User: What chemical problem does this site on the Caldisericum exile methyltransferase pose?

Model: It is mostly strands and loops, mixing hydrophobic side chains with acidic and basic ones. A binder must cover the greasy parts without leaving charges buried and unpaired.

User: The target sequence is MRIVSGKFKGMEIISPPRNLELRPTSDRVREAIFDVIRFDITDKVFLDLFAGSGAVGIEAVSEGAKFVYFVENNKKAVDVIKKNIAKFGIREQCKILVRDVFKFLSDPQLEREVDFIFLDPPYKTHFASETLETLKNSSIVKKGSIIIAEHSEEEFLSEAYVGKVLLSKFKEKRYGKIVVSYFIRA
The starting minibinder, 94 residues long, is DEKEEILEELAEIIRYAFYIIIRLAVKIEDSKDEEERKKIRKQAKSFIKKLEAAVDKYIKVAEKASEDDDDDDEYEETAEHFKEMLESAKEYLQ

A model of the two together, with the target as the first chain:
């Protein structure tokens, strides 16, 4: 697994142990995501929910993001994120939040406003939809925030999520059995 | 189905126009240059017109699709979301 673009292009990302059953976003899907957001991410704050190895958040720094929050509650995955942060020399641009995603979202206390939110929950669940249902009422989603959901083709995401804020789908792209859906807050 | 293809094309136009309007609105809020704000506001009004036309057309085609199949409430629900998007976009630029 390698960084596909930006200042770290071609550098290898440390993978989690095989026995963790963590599913990383493929290099192809990650490349496609950043093709959509590359020109908007410079000097922005990125939130990597269900971070896993941290590949997406690290790609965001490689593409010019100012800061990345990683949310991950699996201890071995957190250790992998730490190793990758050290390898890429980006400790000053990152913070790891060792927490359950839904507990974090219920009371988010971040020092920085976030511009981009990425979520890639386990495919055995409907957590992508549940995360969006939580985010529509969350204080961390500001006007103009972009939310990117990687999900199974079997999990349908709504055109909009209406809560304290309006989250509106503006793009959806299929990559085999994987779908990437893009939302913006008005 | 010809109606479904039209609705899908309109939905993509609506989504893109809405996305562009919101990005332009954020740029207006961030700008300290009055001439820049005027230019961006003119661009956003152009996309508002495109968004409104696409939403109006979507509603009309969705209504005709529902007449052919009483169980096809999906398009009417989507039309309601697009109306909310249009109103949100107009309000944001005021």
What do F18Y, in the binder's helix 1, and Y92E, in helix 3, do together?

Model: Predicted binding is about unchanged. All structures and outcomes here are computed, and none is confirmed by measurement. Tyr18 keeps the target's Ser168 and Ile184, and Glu92 forms a salt bridge with the target's Lys143, but both lose Ala186. Gains and losses may cancel, and the starting design remains the current lead.

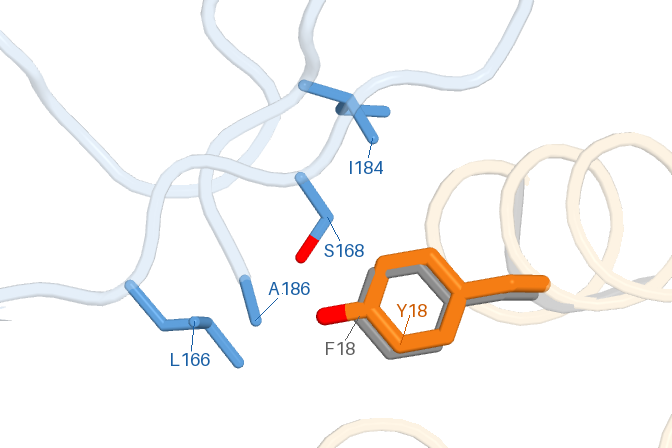
F18Y near target Leu166, Ser168, Ile184 and Ala186, with the old side chain gray, the new one orange and target residues blue. Only one of the repeated predictions is pictured each time, with dashes for its possible hydrogen bonds; a bond that most other predictions lack is treated as absent in the text.

User: What about R15L, in helix 1?

Model: It is predicted to weaken binding greatly. Arg15 pairs with the target's Glu159 and lies against Lys169 and Phe170. Leucine cannot form that salt bridge, but the mutant has no reliable pose, so the cause is uncertain.

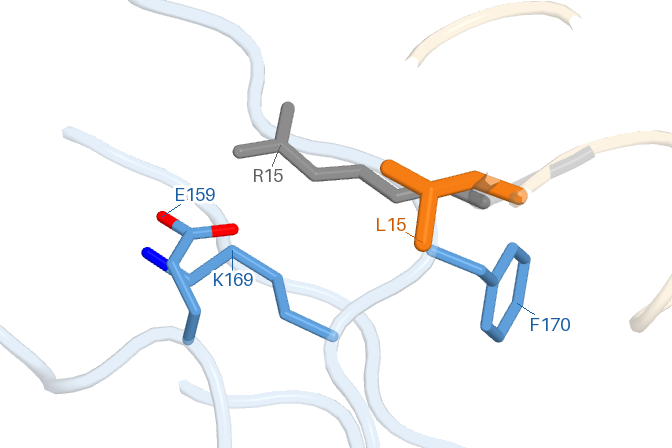
R15L beside target Glu159, Lys169 and Phe170.

User: And Y19K, further along that helix?

Model: That is expected to hurt. Tyr19 hydrogen-bonds to the target's Asp40 and covers Phe170 and Ile184. Lysine makes a salt bridge with Asp40 and keeps Phe170 but loses Ile184. Despite new contacts elsewhere, charge seems a poor substitute for the ring.

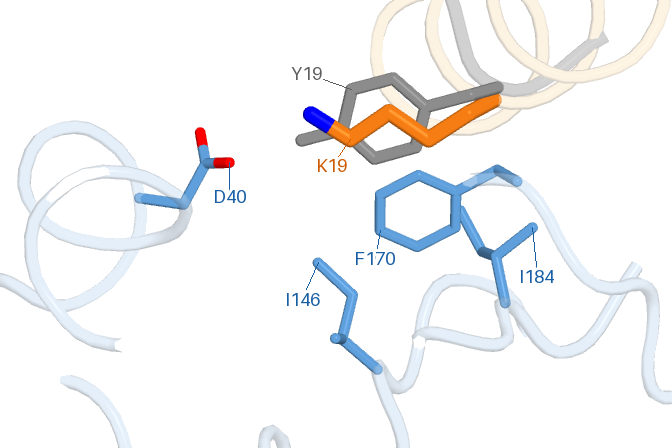
Y19K with target Asp40, Phe170 and Ile184.

User: How does R23H, also in helix 1, fare?

Model: It comes out far behind in the prediction. Arg23 forms a salt bridge with the target's Asp40, which a shorter, mostly neutral histidine probably cannot replace. No dependable binding mode emerges.

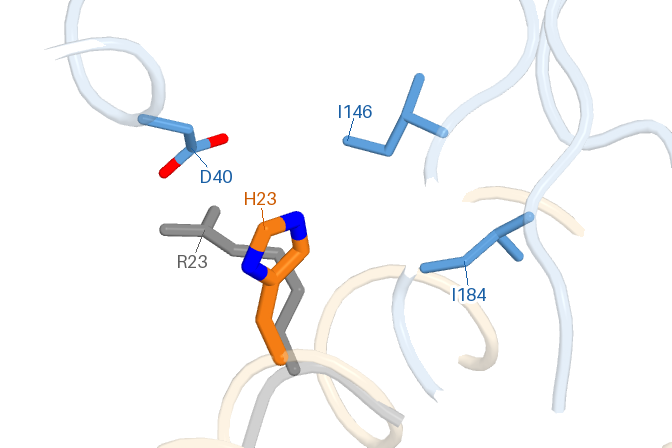
R23H near target Asp40, Ile146 and Ile184.

User: Suppose R15M and R23F come together.

Model: They are predicted to destabilize the complex severely, and its arrangement is unresolved. Hydrophobic residues replace the binder's partners for both Glu159 and Asp40, so the individual costs cannot be separated.

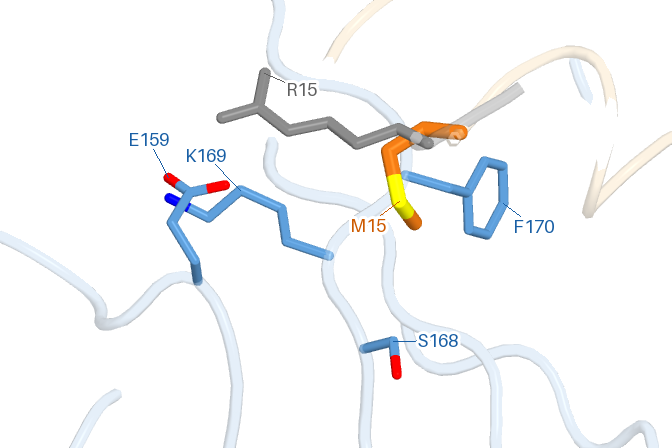
R15M beside target Glu159, Ser168, Lys169 and Phe170.

User: And R15E with T78N, in helix 3?

Model: This pair is predicted to impair binding badly, with no trustworthy pose. Glu15 might repel the target's Glu159, which Thr78 only grazes, though neither mutation is tested alone.

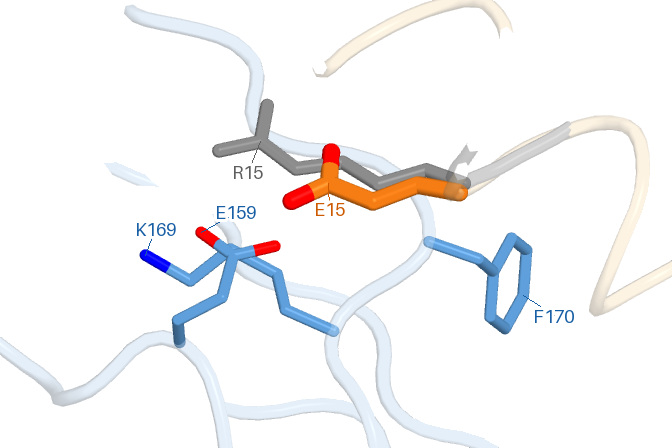
R15E, laid onto the earlier design's pose, with target Glu159, Lys169 and Phe170.

User: What does T78I do?

Model: Predicted binding stays about level. Threonine's marginal contact with the target's Glu159 gives way to an isoleucine with no consistent partner, suggesting that this position contributes little here.

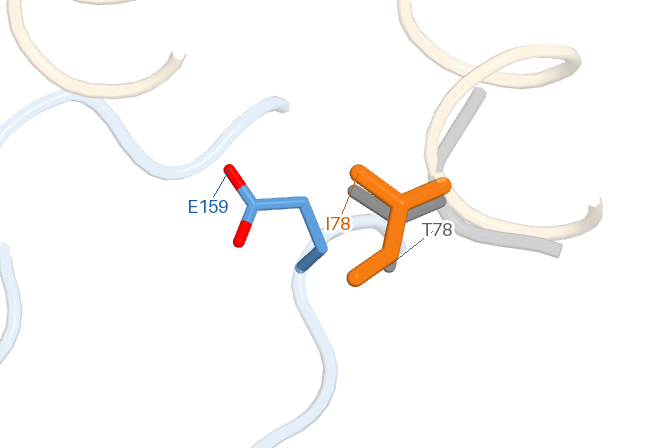
T78I near target Glu159.

User: What happens with F18D?

Model: It is expected to hurt a great deal. Phe18 rests against the target's Ser168, Ile184 and Ala186. Aspartate would put a charge on that largely nonpolar patch, which may explain why the mutant cannot be placed reliably.

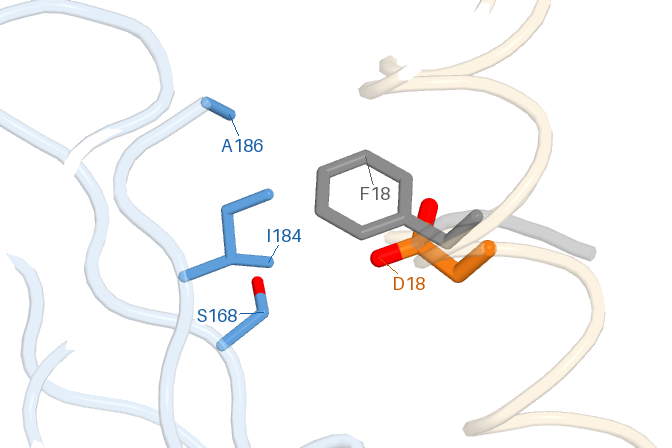
F18D with target Ser168, Ile184 and Ala186.

User: How about I22L and R23Q, neighbors in helix 1?

Model: The prediction puts them far behind, without a credible pose. Leucine alters the shape that fits the target's Ile184 and Ala186, while glutamine removes the charge facing Asp40. Either could be responsible.

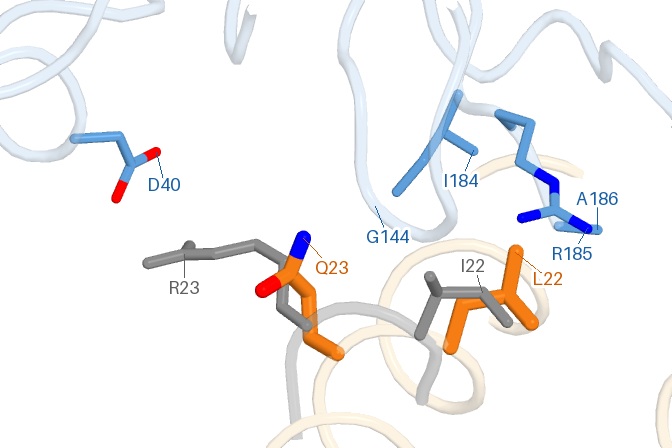
I22L and R23Q near target Asp40, Ile184 and Ala186.

User: And Y19A with E84F, in helix 3?

Model: Binding is predicted to weaken, and the pose is uncertain. Alanine removes the ring covering the target's Phe170 and Ile184, while Glu84 only skims Val162 and Leu166. Losing the ring is a plausible cause, consistent with Y19K, but E84F may contribute.

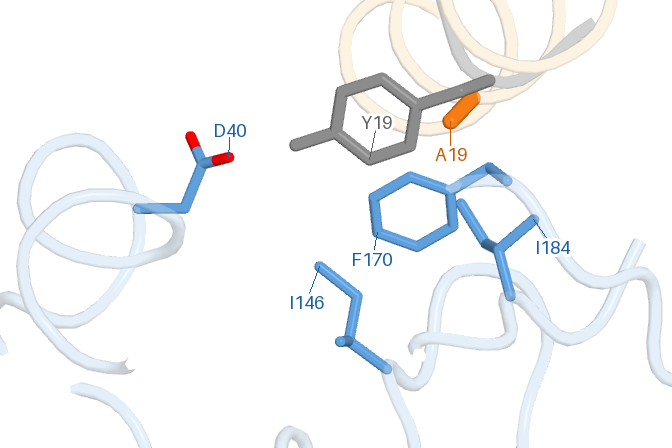
Y19A with target Asp40, Phe170 and Ile184.

User: What does H81I, in helix 3, do?

Model: It is predicted to improve binding, and this mutant becomes the current lead. Like histidine, isoleucine touches the target's Glu159 and Ala160, so those contacts alone do not explain it. Elsewhere, the binder's Val26 and Glu29 engage Lys143, Phe18 trades Ile184 for Leu166, and Tyr19 loses its hydrogen bond to Asp40. The binder may be settling differently.

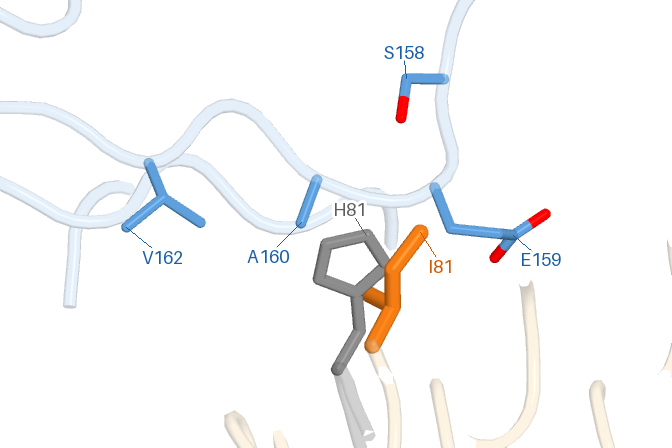
H81I near target Glu159, Ala160 and Val162.

User: What if F18W and I81F are made on that design?

Model: They come out behind in the prediction, so Phe18 and Ile81 stay. Trp18 hydrogen-bonds to the target's Ser168 and keeps Ala186 but loses Leu166, while Phe81 keeps Ala160 and swaps Glu159 for Leu166. The bulkier pair may fit less well.

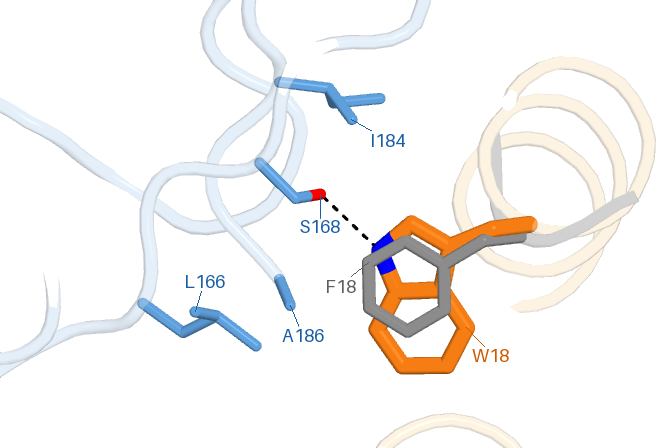
F18W with target Leu166, Ser168, Ile184 and Ala186.

User: And R15G with A25S, both in helix 1?

Model: They are predicted to strengthen binding greatly, and both enter the current lead. Ser25 hydrogen-bonds to the target's Lys143, where alanine had no steady contact. Gly15 only brushes Lys169 and Phe170, giving up the Glu159 salt bridge but also arginine's like-charge encounter with Lys169. The binder's Ile81 shifts from Glu159 to Val162, and Tyr92 leaves Lys143.

Neither mutation can take sole credit. Still, Arg15 is dispensable in this setting, so the lost bridge may not fully explain the earlier mutants at that position.

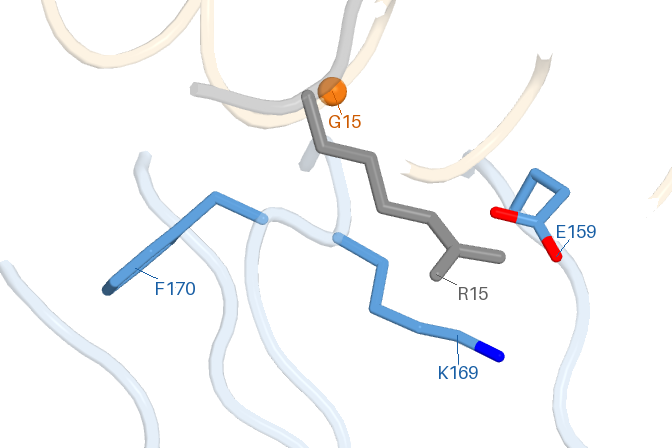
R15G beside target Glu159, Lys169 and Phe170.

User: What about I6K, early in helix 1?

Model: No real change in binding is predicted, and Ile6 stays. Neither side chain makes lasting contact with the target.

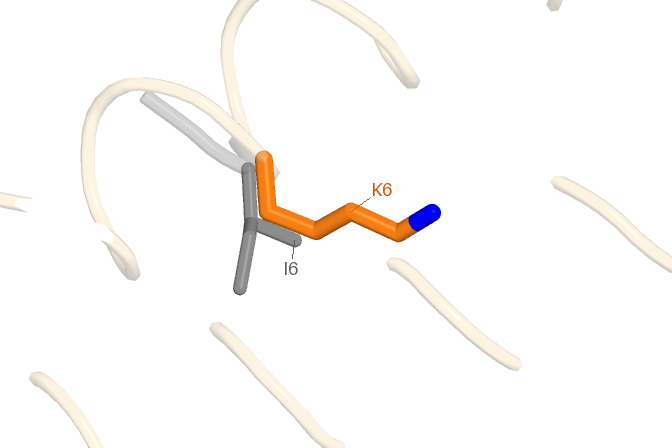
I6K, with no target residue close enough to be drawn.

User: And E29D, in helix 1, with S88K, in helix 3?

Model: Together they are predicted to stabilize the complex, and both are carried forward. The shorter Asp29 keeps the salt bridge to the target's Lys143. Lys88 reaches Leu166, presumably with its hydrocarbon stem, where serine had no regular partner. The binder's Tyr92 regains Lys143 and hydrogen-bonds to the backbone of Ala186. Either mutation could drive the gain.

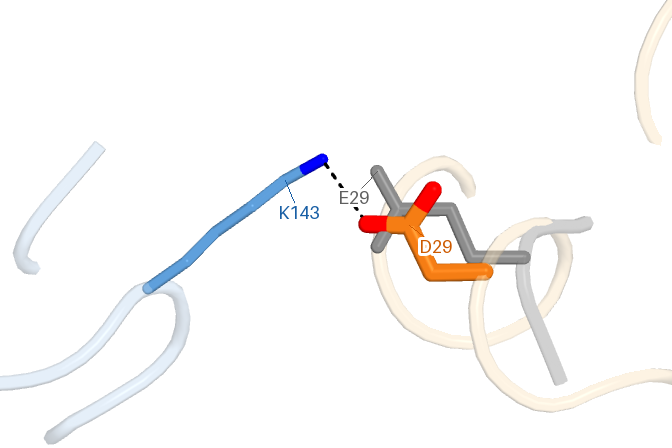
E29D beside target Lys143.

User: Which design comes out best overall?

Model: The one carrying R15G, A25S, E29D, H81I and S88K, which is far ahead of the start in predicted binding and has a confidently modelled interface.

Its sequence is DEKEEILEELAEIIGYAFYIIIRLSVKIDDSKDEEERKKIRKQAKSFIKKLEAAVDKYIKVAEKASEDDDDDDEYEETAEIFKEMLEKAKEYLQ

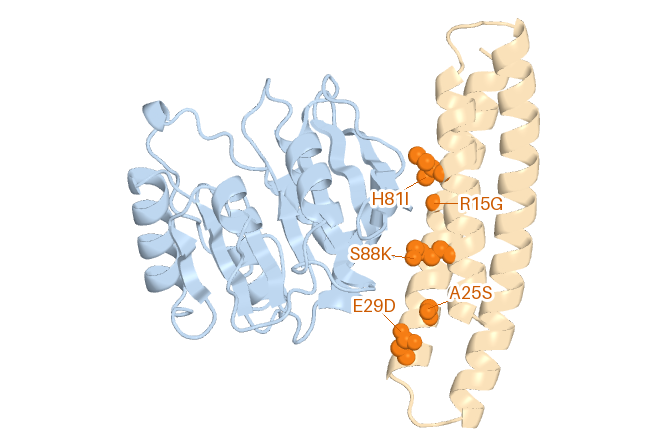
The final complex, with the target pale blue, the binder pale orange and side chains that differ from the start as orange spheres.

User: So what does this target want from a binder?

Model: The predictions favor a hydrophobic center on helix 1, with Phe18 against the target's Leu166, Ser168 and Ala186, Tyr19 over Phe170 and Ile184, and Ile22 on Ile184 and Ala186. Helix 3 adds aliphatic contacts, with Ile81 on Val162, Met85 on Leu166 and Ser168, and Lys88 on Leu166.

Around that center, they favor a long positive side chain at binder position 23 for Asp40. The target's Lys143 is met by a hydroxyl at 25, an acid at 29, and Val26 and Tyr92. Glycine at 15 is favored in combination with Ser25.

The changes to avoid are charge at 18, losing the ring at 19, replacing Arg23, leucine at 15, and enlarging 18 and 81 together. An added salt bridge does not by itself improve predicted binding.